Substitutions in a nanobody designed against a MerR family regulatory protein

The target is a MerR family regulatory protein from Actinomycetes, or possibly one domain of it: MGQPDDMLDDENYPAYTMGRAAEIVGCSQDFLRRLGEAKLIDPHRSAGGHRRYSRYQLRLAARAHRMCEQGTDMAAACRIIILEDQLEEALRHNQSDPTH

The starting nanobody, numbered sequentially along its chain, is: QVQLVESGGGLVQPGGSLRLSCAASRSNLKFHDLGWYRQAPGKERESVASHFGFEGTKYADSVKGRFTISRDNAKNTVYLQMNSLKPEDTAVYYCTTRDVLTEGRSWGQGTQVTVSS

Co-folded model of the target and the binder:
């Protein structure tokens, strides 16, 4: 028996084809490609060159898609998501390191 | 919040087979990653098999070639086909899901599998 394998806990495992990712998120495949061009998502490439997405990346895509459905331009949505995540990280760091 | 009910466990002789089923309600398994975990007495719970998306599967080394995870989205059910069972496969088997978008995790109550001669 090897080491325990927490396969379901690895949100970064690249399990989803572009078609499946689009279905889960409820968006077009072109939307996913554009998120890559906007640098929000950099999916793994299989040996055949096909994009493989992780659950984490699908959550980013879903956030972006919801904002775009509400009228936000894609470039703005991607920037907002990046900034929100950076802010949350900064706030967490400050709370866990109160001296410095 | 998904509700999971396992069935199909029981007592079987070494070399035998069992098929576990896990019926889901209150949500569509189509949008979940699925798994089977097991826990033997005195041991930590361990991952046995996972089904990612529609095509991805992974198995613990100890069960590769003997166990097959599958899903039937129309029946909202996940299965574990267990062949060539060994005494070391004796454990409570738990069905689990993780919502792909929300990360919500759900567990069944477990079903006992006992492999004994």
């Amino acid at each position: 028996m090897g080491q325990p394998d927490d396969m379901l806990d690895d949100e970064n495992y690249p399990a989803y084809t572009m078609g499946r990712a689009a279905e889960i998120v409820g968006c077009s495949q072109d939307f996913l490609r554009r998120l890559g061009e906007a640098k929000l998502i950099d999916p793994h490439r299989s040996a055949g060159g096909h994009r493989r997405y992780s659950r984490y990346q699908l959550r980013l895509a879903a956030r972006a898609h919801r904002m775009c459905e509400q009228g936000t331009d894609m470039a703005a949505a991607c920037r907002i998501i990046i900034l929100e995540d950076q802010l949350e990280e900064a706030l967490r760091h400050n709370q866990s390191d109160p001296t410095h | 919040q998904v509700q999971l009910v396992e069935s199909g466990g029981g007592l079987v002789q070494p070399g035998g087979s069992l098929r576990l089923s896990c019926a889901a309600s209150r949500s569509n398994l189509k949008f979940h990653d699925l798994g089977w975990y097991r826990q033997a007495p005195g041991k930590e719970r361990e991952s046995v098999a996972s089904h990612f998306g529609f095509e991805g599967t992974k198995y613990a080394d100890s069960v590769k070639g003997r166990f097959t995870i599958s899903r039937d989205n129309a029946k909202n059910t996940v299965y574990l086909q267990m062949n060539s069972l060994k005494p070391e496969d004796t454990a409570v088997y738990y069905c689990t899901t993780r919502d792909v978008l929300t990360e919500g995790r759900s567990w069944g109550q477990g079903t006992q599998v006992t492999v004994s001669s």

All structures and binding changes described here are computed predictions, not laboratory measurements.

1. The first mutant combines p.Phe31Leu in CDR1 with p.Phe52Gly in CDR2. Phe31 rests on target Ile24, while Phe52 covers target Met7, Tyr13 and Ala15. Predicted binding is weaker than for the starting design, which remains the current lead. Both smaller residues only graze the target, and the lost aromatic packing probably outweighs a new salt bridge from binder Glu55 to target Arg52.

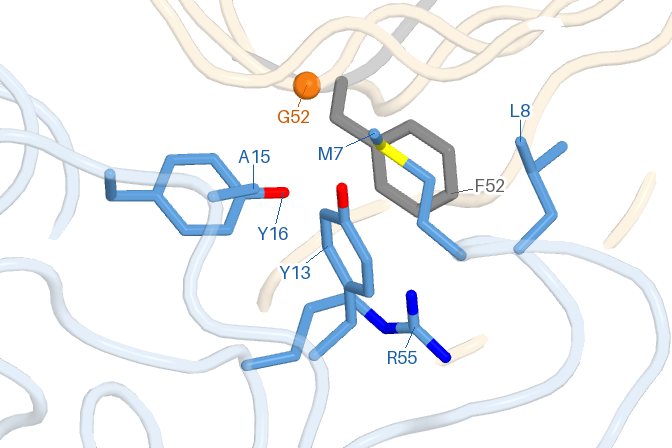
The p.Phe52Gly site (old side chain gray, new residue orange), with target residues including Met7, Tyr13 and Ala15 in blue. The close-ups each come from a single predicted structure, whose polar contacts are dashed; the description keeps to bonds found in a majority of the models.

2. In CDR3, p.Arg105Asn replaces a residue that forms a salt bridge with target Asp9. The mutant is much less likely to bind, by the model. No reliable bound arrangement emerges, suggesting that a short, neutral amide cannot replace the long, charged arginine.

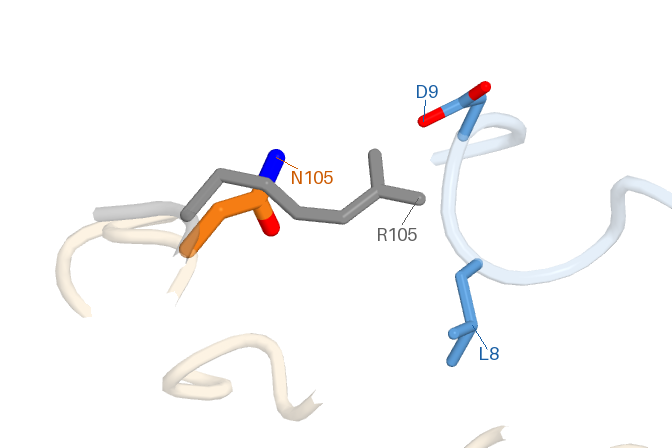
The p.Arg105Asn substitution beside target Leu8 and Asp9.

3. Next, p.Val100Ile accompanies p.Arg105Lys. Val100 in CDR3 lies against target Tyr16, Ile24 and Arg55, and Arg105 pairs with target Asp9. The calculation disfavors this mutant. Ile100 keeps the same neighbors and Lys105 keeps the salt bridge, so the contacts do not explain the decline.

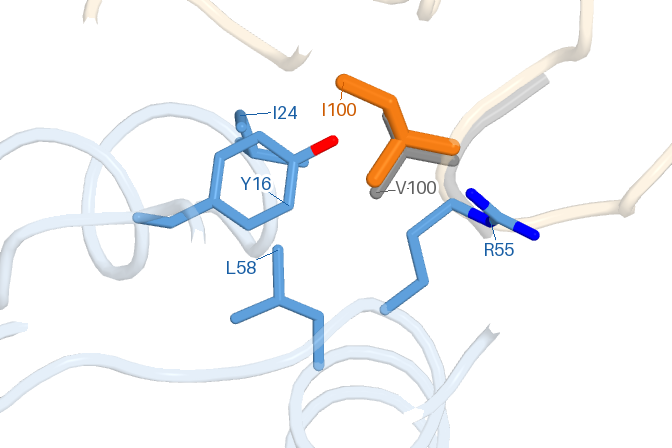
The p.Val100Ile substitution among target Tyr16, Ile24, Arg55 and Leu58.

4. The substitutions p.Phe31Val and p.Gly53Phe alter a ring that leans on target Ile24 and a CDR2 glycine that just reaches target Tyr16. The predicted effect is strongly negative. The model cannot place this nanobody with confidence; lost packing at position 31 or crowding at position 53 could be responsible.

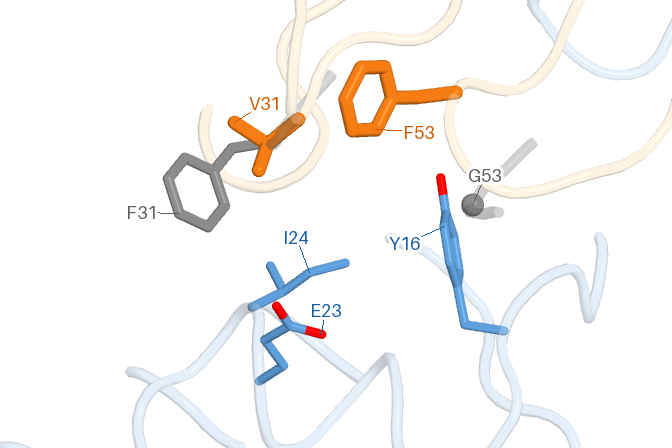
The p.Phe31Val and p.Gly53Phe substitutions near target Tyr16, Glu23 and Ile24.

5. This mutant carries p.Arg98Tyr and p.Leu101Trp in CDR3. Arg98 hydrogen-bonds to the backbone of target Leu8, pairs with Asp9 and lies against the like-charged Arg55. Leu101 meets target Ile24, Leu58 and Ala62. Predicted binding is far weaker. There is no dependable complex to inspect, but one or both rings may be too bulky here.

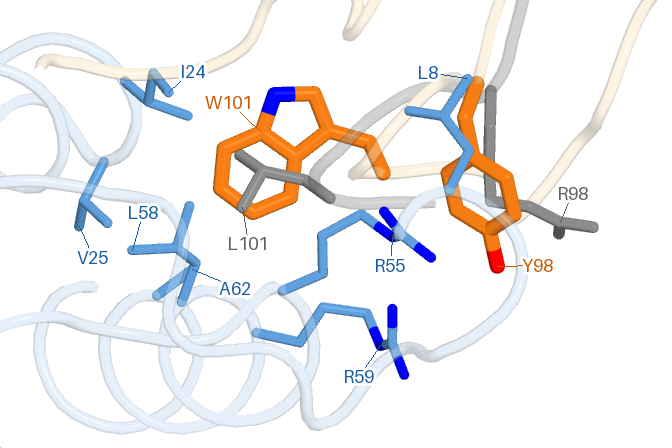
The p.Arg98Tyr and p.Leu101Trp substitutions with target Leu8, Ile24, Arg55 and Leu58.

6. Two CDR2 residues without lasting target contacts change through p.Glu55Asp and p.Gly56Asn. The mutant is predicted to bind more tightly and becomes the current lead. Asp55 stays clear of the target, Asn56 brushes target Ala15, and binder Ser50 loses its contact with target Leu8. These changes hardly explain the gain, which may reflect loop shape.

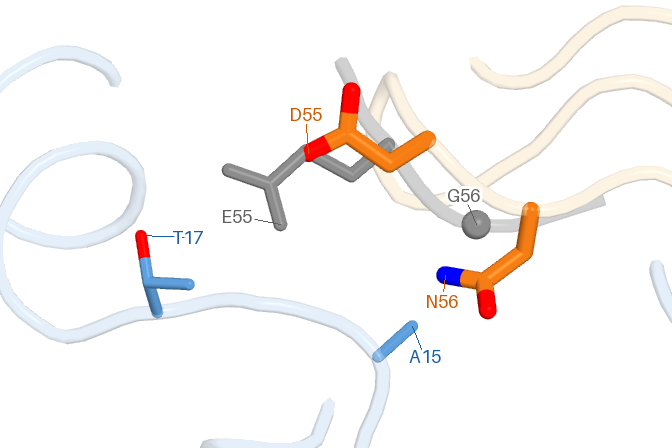
The p.Glu55Asp and p.Gly56Asn substitutions near target Ala15 and Thr17.

7. The next mutant pairs p.Arg98Ile with p.Val100Ile. Arg98 bonds to target Asp9 and the Leu8 backbone but sits near the positive Arg55, while Val100 touches target Tyr16, Ile24 and Arg55. Predicted binding is stronger, and both substitutions join the current lead. Ile98 nestles against target Leu8 and Arg55, Ile100 keeps the valine's partners, and binder Phe52 now reaches Leu8. Nonpolar packing and relief of charge repulsion may outweigh the lost polar bonds, although neither substitution is tested alone.

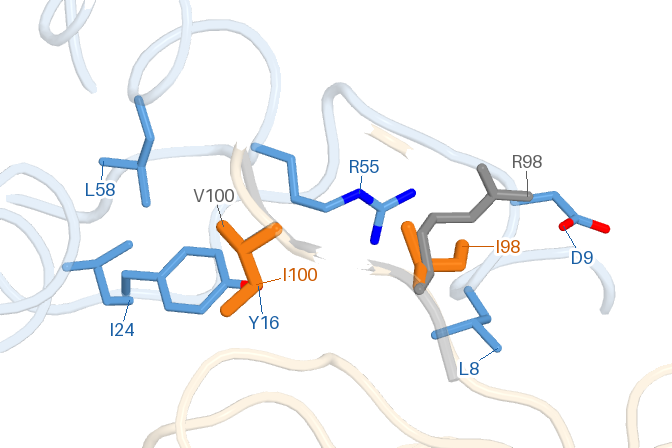
The p.Arg98Ile and p.Val100Ile substitutions with target Leu8, Asp9, Tyr16, Ile24 and Arg55.

8. In CDR3, p.Ile100Arg is combined with p.Glu103Tyr. Ile100 sits among target Tyr16, Ile24 and Arg55, and Glu103 forms a salt bridge with target Arg59 close to the like-charged Glu11. The mutant is predicted to bind more weakly. Arg100 keeps the same neighbors and Tyr103 hydrogen-bonds to Glu11, but binder Lys30 and Phe31 lose their hold on target Glu23 and Ile24. A positive charge in a largely nonpolar site beside Arg55 is a plausible cause.

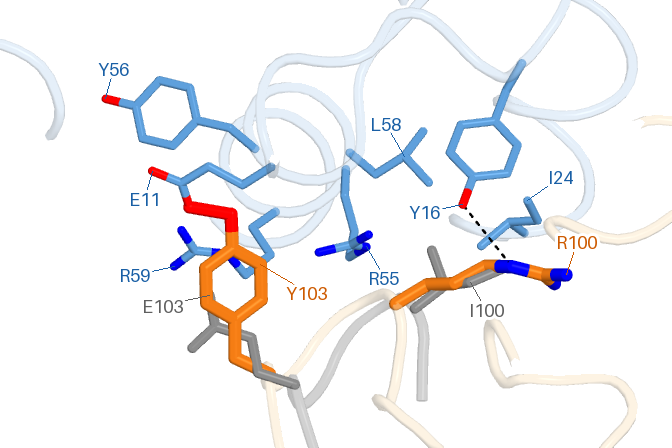
The p.Ile100Arg and p.Glu103Tyr substitutions with target Glu11, Tyr16, Ile24, Arg55 and Arg59.

9. The single substitution p.Arg105Tyr revisits the salt bridge to target Asp9. Its predicted effect is negative. Tyr105 hydrogen-bonds to Asp9, which may explain why the penalty is milder than with asparagine, but a neutral hydroxyl apparently falls short of arginine's charged group.

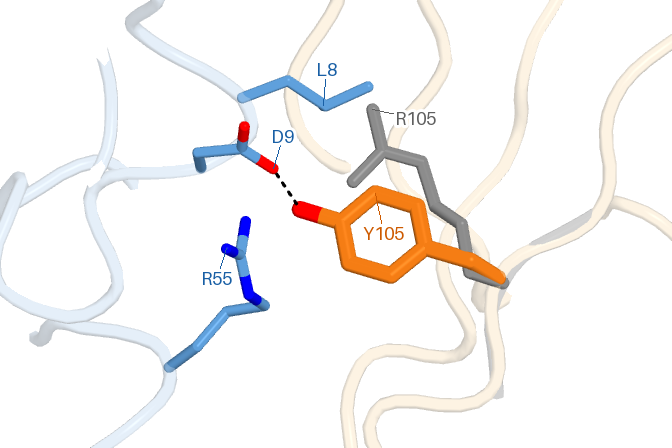
The p.Arg105Tyr substitution near target Leu8, Asp9 and Arg55.

10. Here p.Asn56Phe accompanies p.Glu103Trp. In the current lead, Asn56 hydrogen-bonds to target Tyr13 and the Ala15 backbone, and Glu103 pairs with target Arg59. The mutant is less likely to bind, by the model. Phe56 lies against Tyr13 and Ala15, while Trp103 spreads over target Glu11, Arg55, Tyr56 and Arg59. The added surface seemingly fails to compensate for the lost polar bonds.

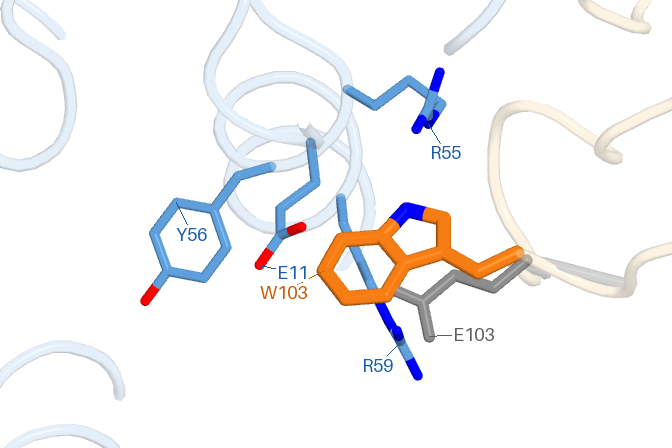
The p.Glu103Trp substitution with target Glu11, Arg55, Tyr56 and Arg59.

11. Two acidic residues change in p.Asp33Ala and p.Glu103Gly. Asp33 in CDR1 hydrogen-bonds to target Tyr16 and pairs with Arg55, while Glu103 pairs with target Arg59. Predicted binding is essentially unchanged, and the current lead is retained. Both replacements scarcely reach the target, so these salt bridges appear dispensable together, perhaps because charge repulsion from target Glu11 also disappears.

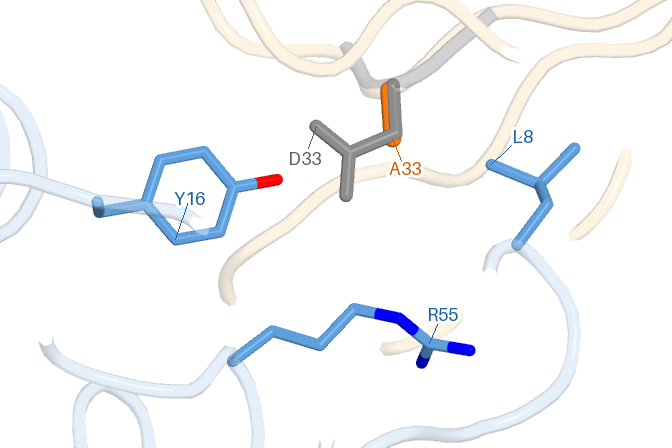
The p.Asp33Ala substitution near target Leu8, Tyr16 and Arg55.

12. This mutant joins p.Phe52Gly to p.Leu101Arg. Phe52 covers target Met7, Leu8, Tyr13 and Ala15, and Leu101 contacts target Ile24 and Leu58. The calculation strongly disfavors the pair. Gly52 only skims Met7 and Ala15, while Arg101 makes slight contact with Ile24 and the positive target Arg59. Losing two nonpolar anchors at once is the likely reason.

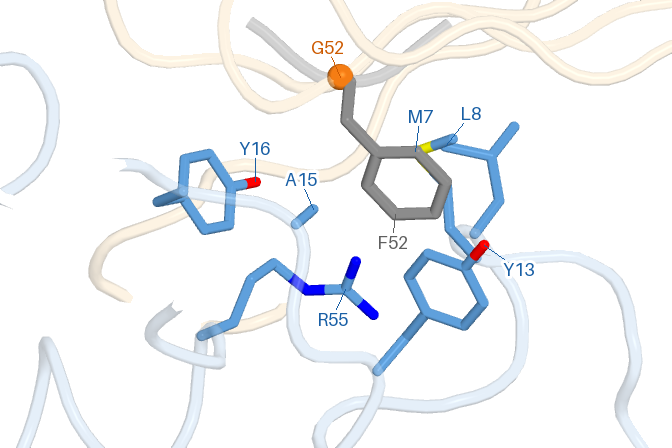
The p.Phe52Gly substitution with target Met7, Leu8, Tyr13 and Ala15.

13. With p.Phe52Gln and p.Glu103Phe, the ring over target Met7, Leu8, Tyr13 and Ala15 changes along with the partner of target Arg59. The mutant is predicted to bind much more weakly. Gln52 hydrogen-bonds to the Met7 backbone but leaves Tyr13 and Ala15, and binder Asn56 also releases Ala15. Phe103 rests against target Glu11, Arg55 and Arg59. Since position 103 tolerates glycine in mutant 11, the loss of Phe52 is the likelier cause, though the new ring may contribute.

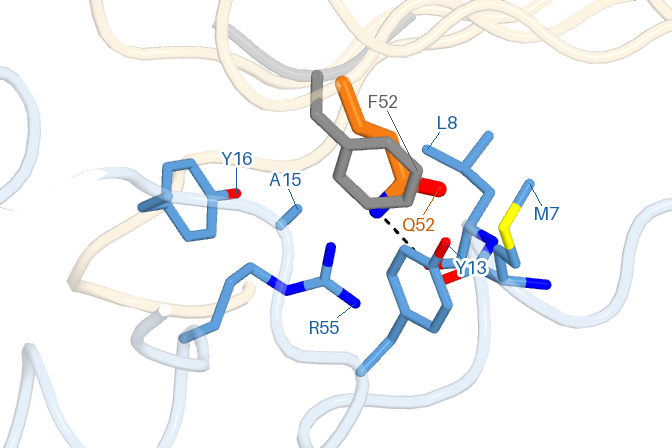
The p.Phe52Gln substitution with target Met7, Leu8, Tyr13 and Ala15.

14. In CDR2, p.Phe54Pro replaces a ring that leans on target Arg20. This mutant is more likely to bind, by the model, and becomes the current lead. Pro54 hardly meets Arg20, but the backbone of binder Phe52 now hydrogen-bonds to it. Binder Phe31 and Asp33 also gain packing against target Glu23 and Tyr16, respectively. Proline restricts backbone motion and may hold the loop in a better-fitting shape.

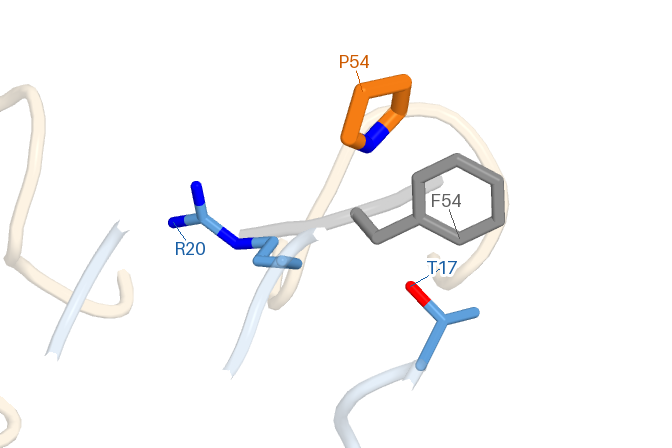
The p.Phe54Pro substitution beside target Thr17 and Arg20.

15. The substitutions p.Phe52Tyr and p.Lys58Ser affect two CDR2 residues that touch target Met7, with Phe52 also contacting target Leu8, Tyr13, Ala15 and Arg20. Predicted binding is far weaker. Tyr52 loses Leu8 and the backbone bond to Arg20, Ser58 barely reaches Met7, and binder Asn56 loses its bond to Tyr13. The extra hydroxyl may displace the ring, or serine may leave Met7 too exposed.

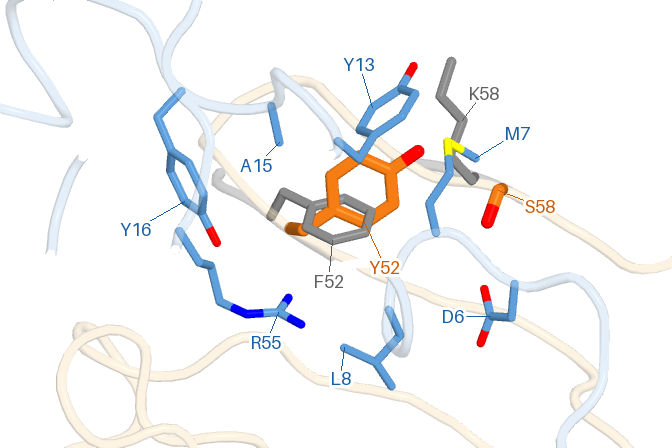
The p.Phe52Tyr and p.Lys58Ser substitutions with target Met7, Leu8, Tyr13 and Ala15.

16. Next come p.Lys58Val and p.Glu103Lys. Lys58 lies against target Met7, and Glu103 in the current lead pairs with both target Arg55 and Arg59. The predicted effect is about neutral, and neither substitution is adopted. Val58 preserves the Met7 contact, Lys103 lies against Arg59 despite their like charges, and the backbone of binder Ile100 gains a hydrogen bond to Arg59. Charge at position 103 again appears to matter little.

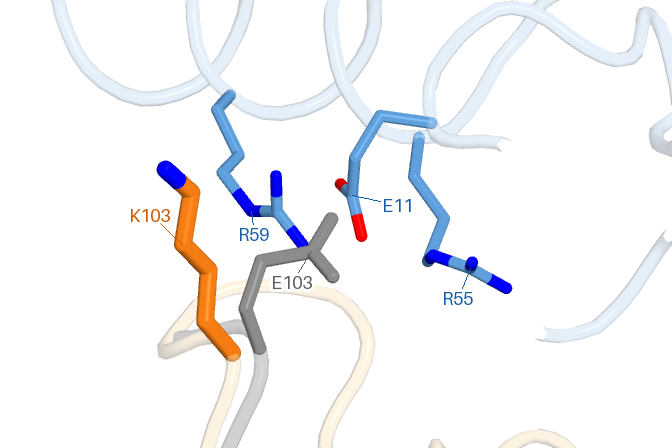
The p.Glu103Lys substitution among target Glu11, Arg55 and Arg59.

17. This mutant carries p.Phe52Leu and p.Arg105Gly. Phe52 spans target Met7, Leu8, Tyr13 and Ala15 and bonds to Arg20 through its backbone, while Arg105 pairs with target Asp9. The mutant is much less likely to bind, by the model. Leu52 loses Tyr13 and Arg20, and Gly105 makes no lasting contact. Both losses probably count, the latter agreeing with the single substitutions at position 105.

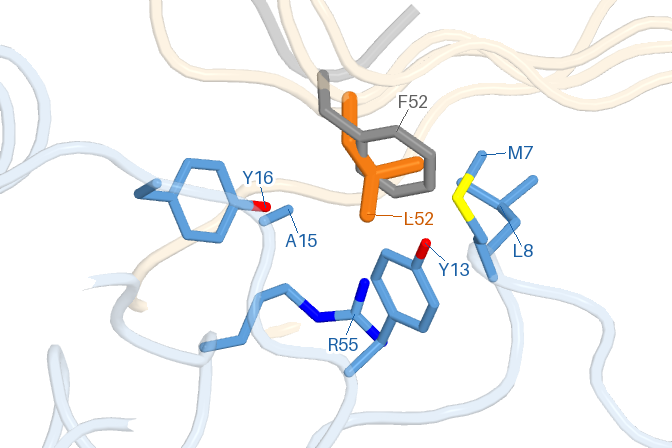
The p.Phe52Leu substitution with target Met7, Leu8, Tyr13 and Ala15.

18. Here p.Phe52Leu is paired with p.Leu34Val. Phe52 has the same partners as before, and Leu34 in CDR1 only brushes target Leu8. The mutant is predicted to bind more weakly. Val34 remains peripheral, while binder Leu52 and Asn56 both lose contact with target Tyr13, suggesting that leucine cannot match the ring's reach. The milder decline than in mutant 17 is consistent with Arg105 being retained.

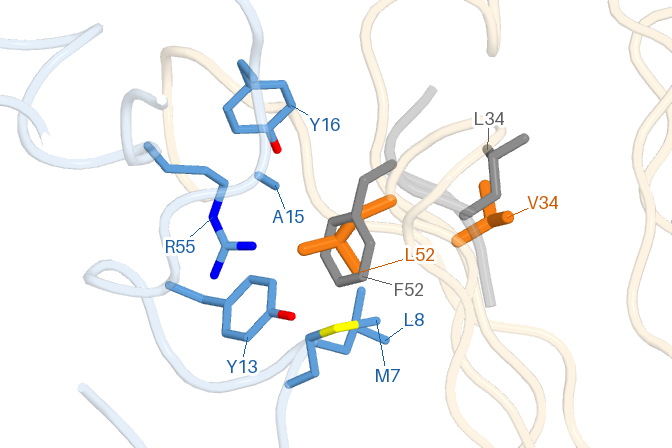
The p.Phe52Leu and p.Leu34Val substitutions with target Met7, Leu8, Tyr13 and Ala15.

19. The pair p.Asp33Pro and p.Glu103Asp alters two partners of target Arg55. Asp33 also contacts target Leu8 and Tyr16, and Glu103 also pairs with target Arg59. The predicted effect is strongly negative. Asp103 keeps both salt bridges, whereas Pro33 retains only Leu8, and the backbones of binder Lys30 and Phe52 lose their bonds to target Arg20. Because alanine is tolerated at position 33 in mutant 11, backbone distortion by proline is a likelier explanation than loss of charge.

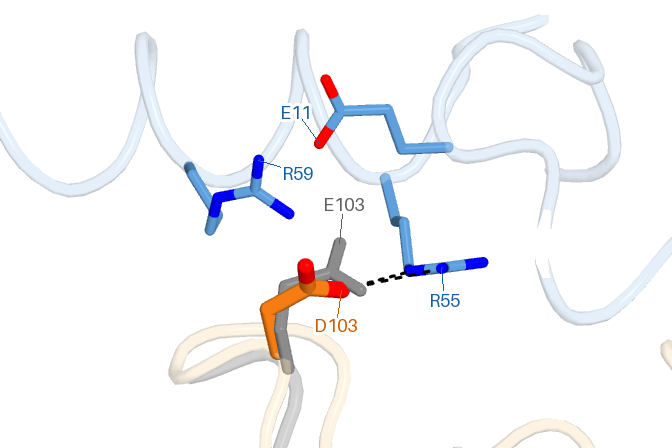
The p.Glu103Asp substitution among target Glu11, Arg55 and Arg59.

The best design overall is mutant 14, which carries p.Phe54Pro, p.Glu55Asp, p.Gly56Asn, p.Arg98Ile and p.Val100Ile. Its interface is modelled with confidence, and its predicted binding is far stronger than that of the starting nanobody.

Its sequence is: QVQLVESGGGLVQPGGSLRLSCAASRSNLKFHDLGWYRQAPGKERESVASHFGPDNTKYADSVKGRFTISRDNAKNTVYLQMNSLKPEDTAVYYCTTIDILTEGRSWGQGTQVTVSS

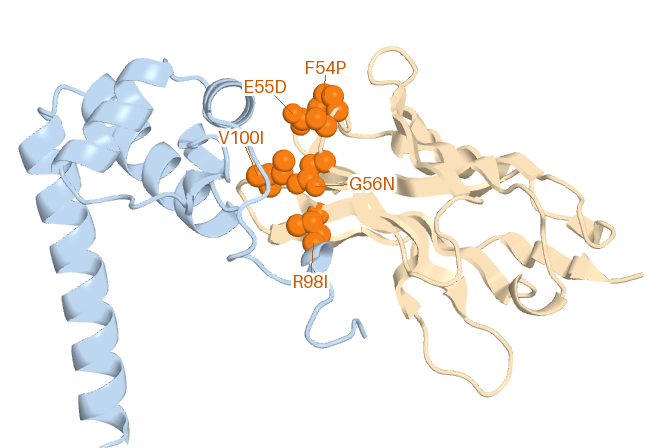
The final complex, with the target in pale blue, the binder in pale orange and side chains that differ from the start as orange spheres.

For this target, the predictions favor nonpolar packing supported by a few specific polar bonds. Binder Phe52 covers target Met7, Leu8, Tyr13 and Ala15, and every mutant lacking it fares worse, although each carries a second substitution. Aliphatic side chains at binder positions 98, 100 and 101 suit the surface formed by target Leu8, Tyr16, Ile24, Arg55 and Leu58, with binder Phe31 adding cover over Ile24. The clearest polar preference is for arginine at binder position 105, opposite target Asp9. In CDR2, the calculation favors Pro54 and the Asp55–Asn56 pair, with Asn56 hydrogen-bonding to target Tyr13 and Ala15.

The salt bridges of binder Asp33 and Glu103 seem less important, and position 58 appears to accept lysine or valine against target Met7. The predictions argue most directly against replacing Arg105. On the weaker evidence of paired substitutions, they also disfavor replacing Phe52 or shrinking Phe31, proline at binder position 33, arginine at 100 or 101, and aromatic rings at 53, 56, 98, 101 or 103.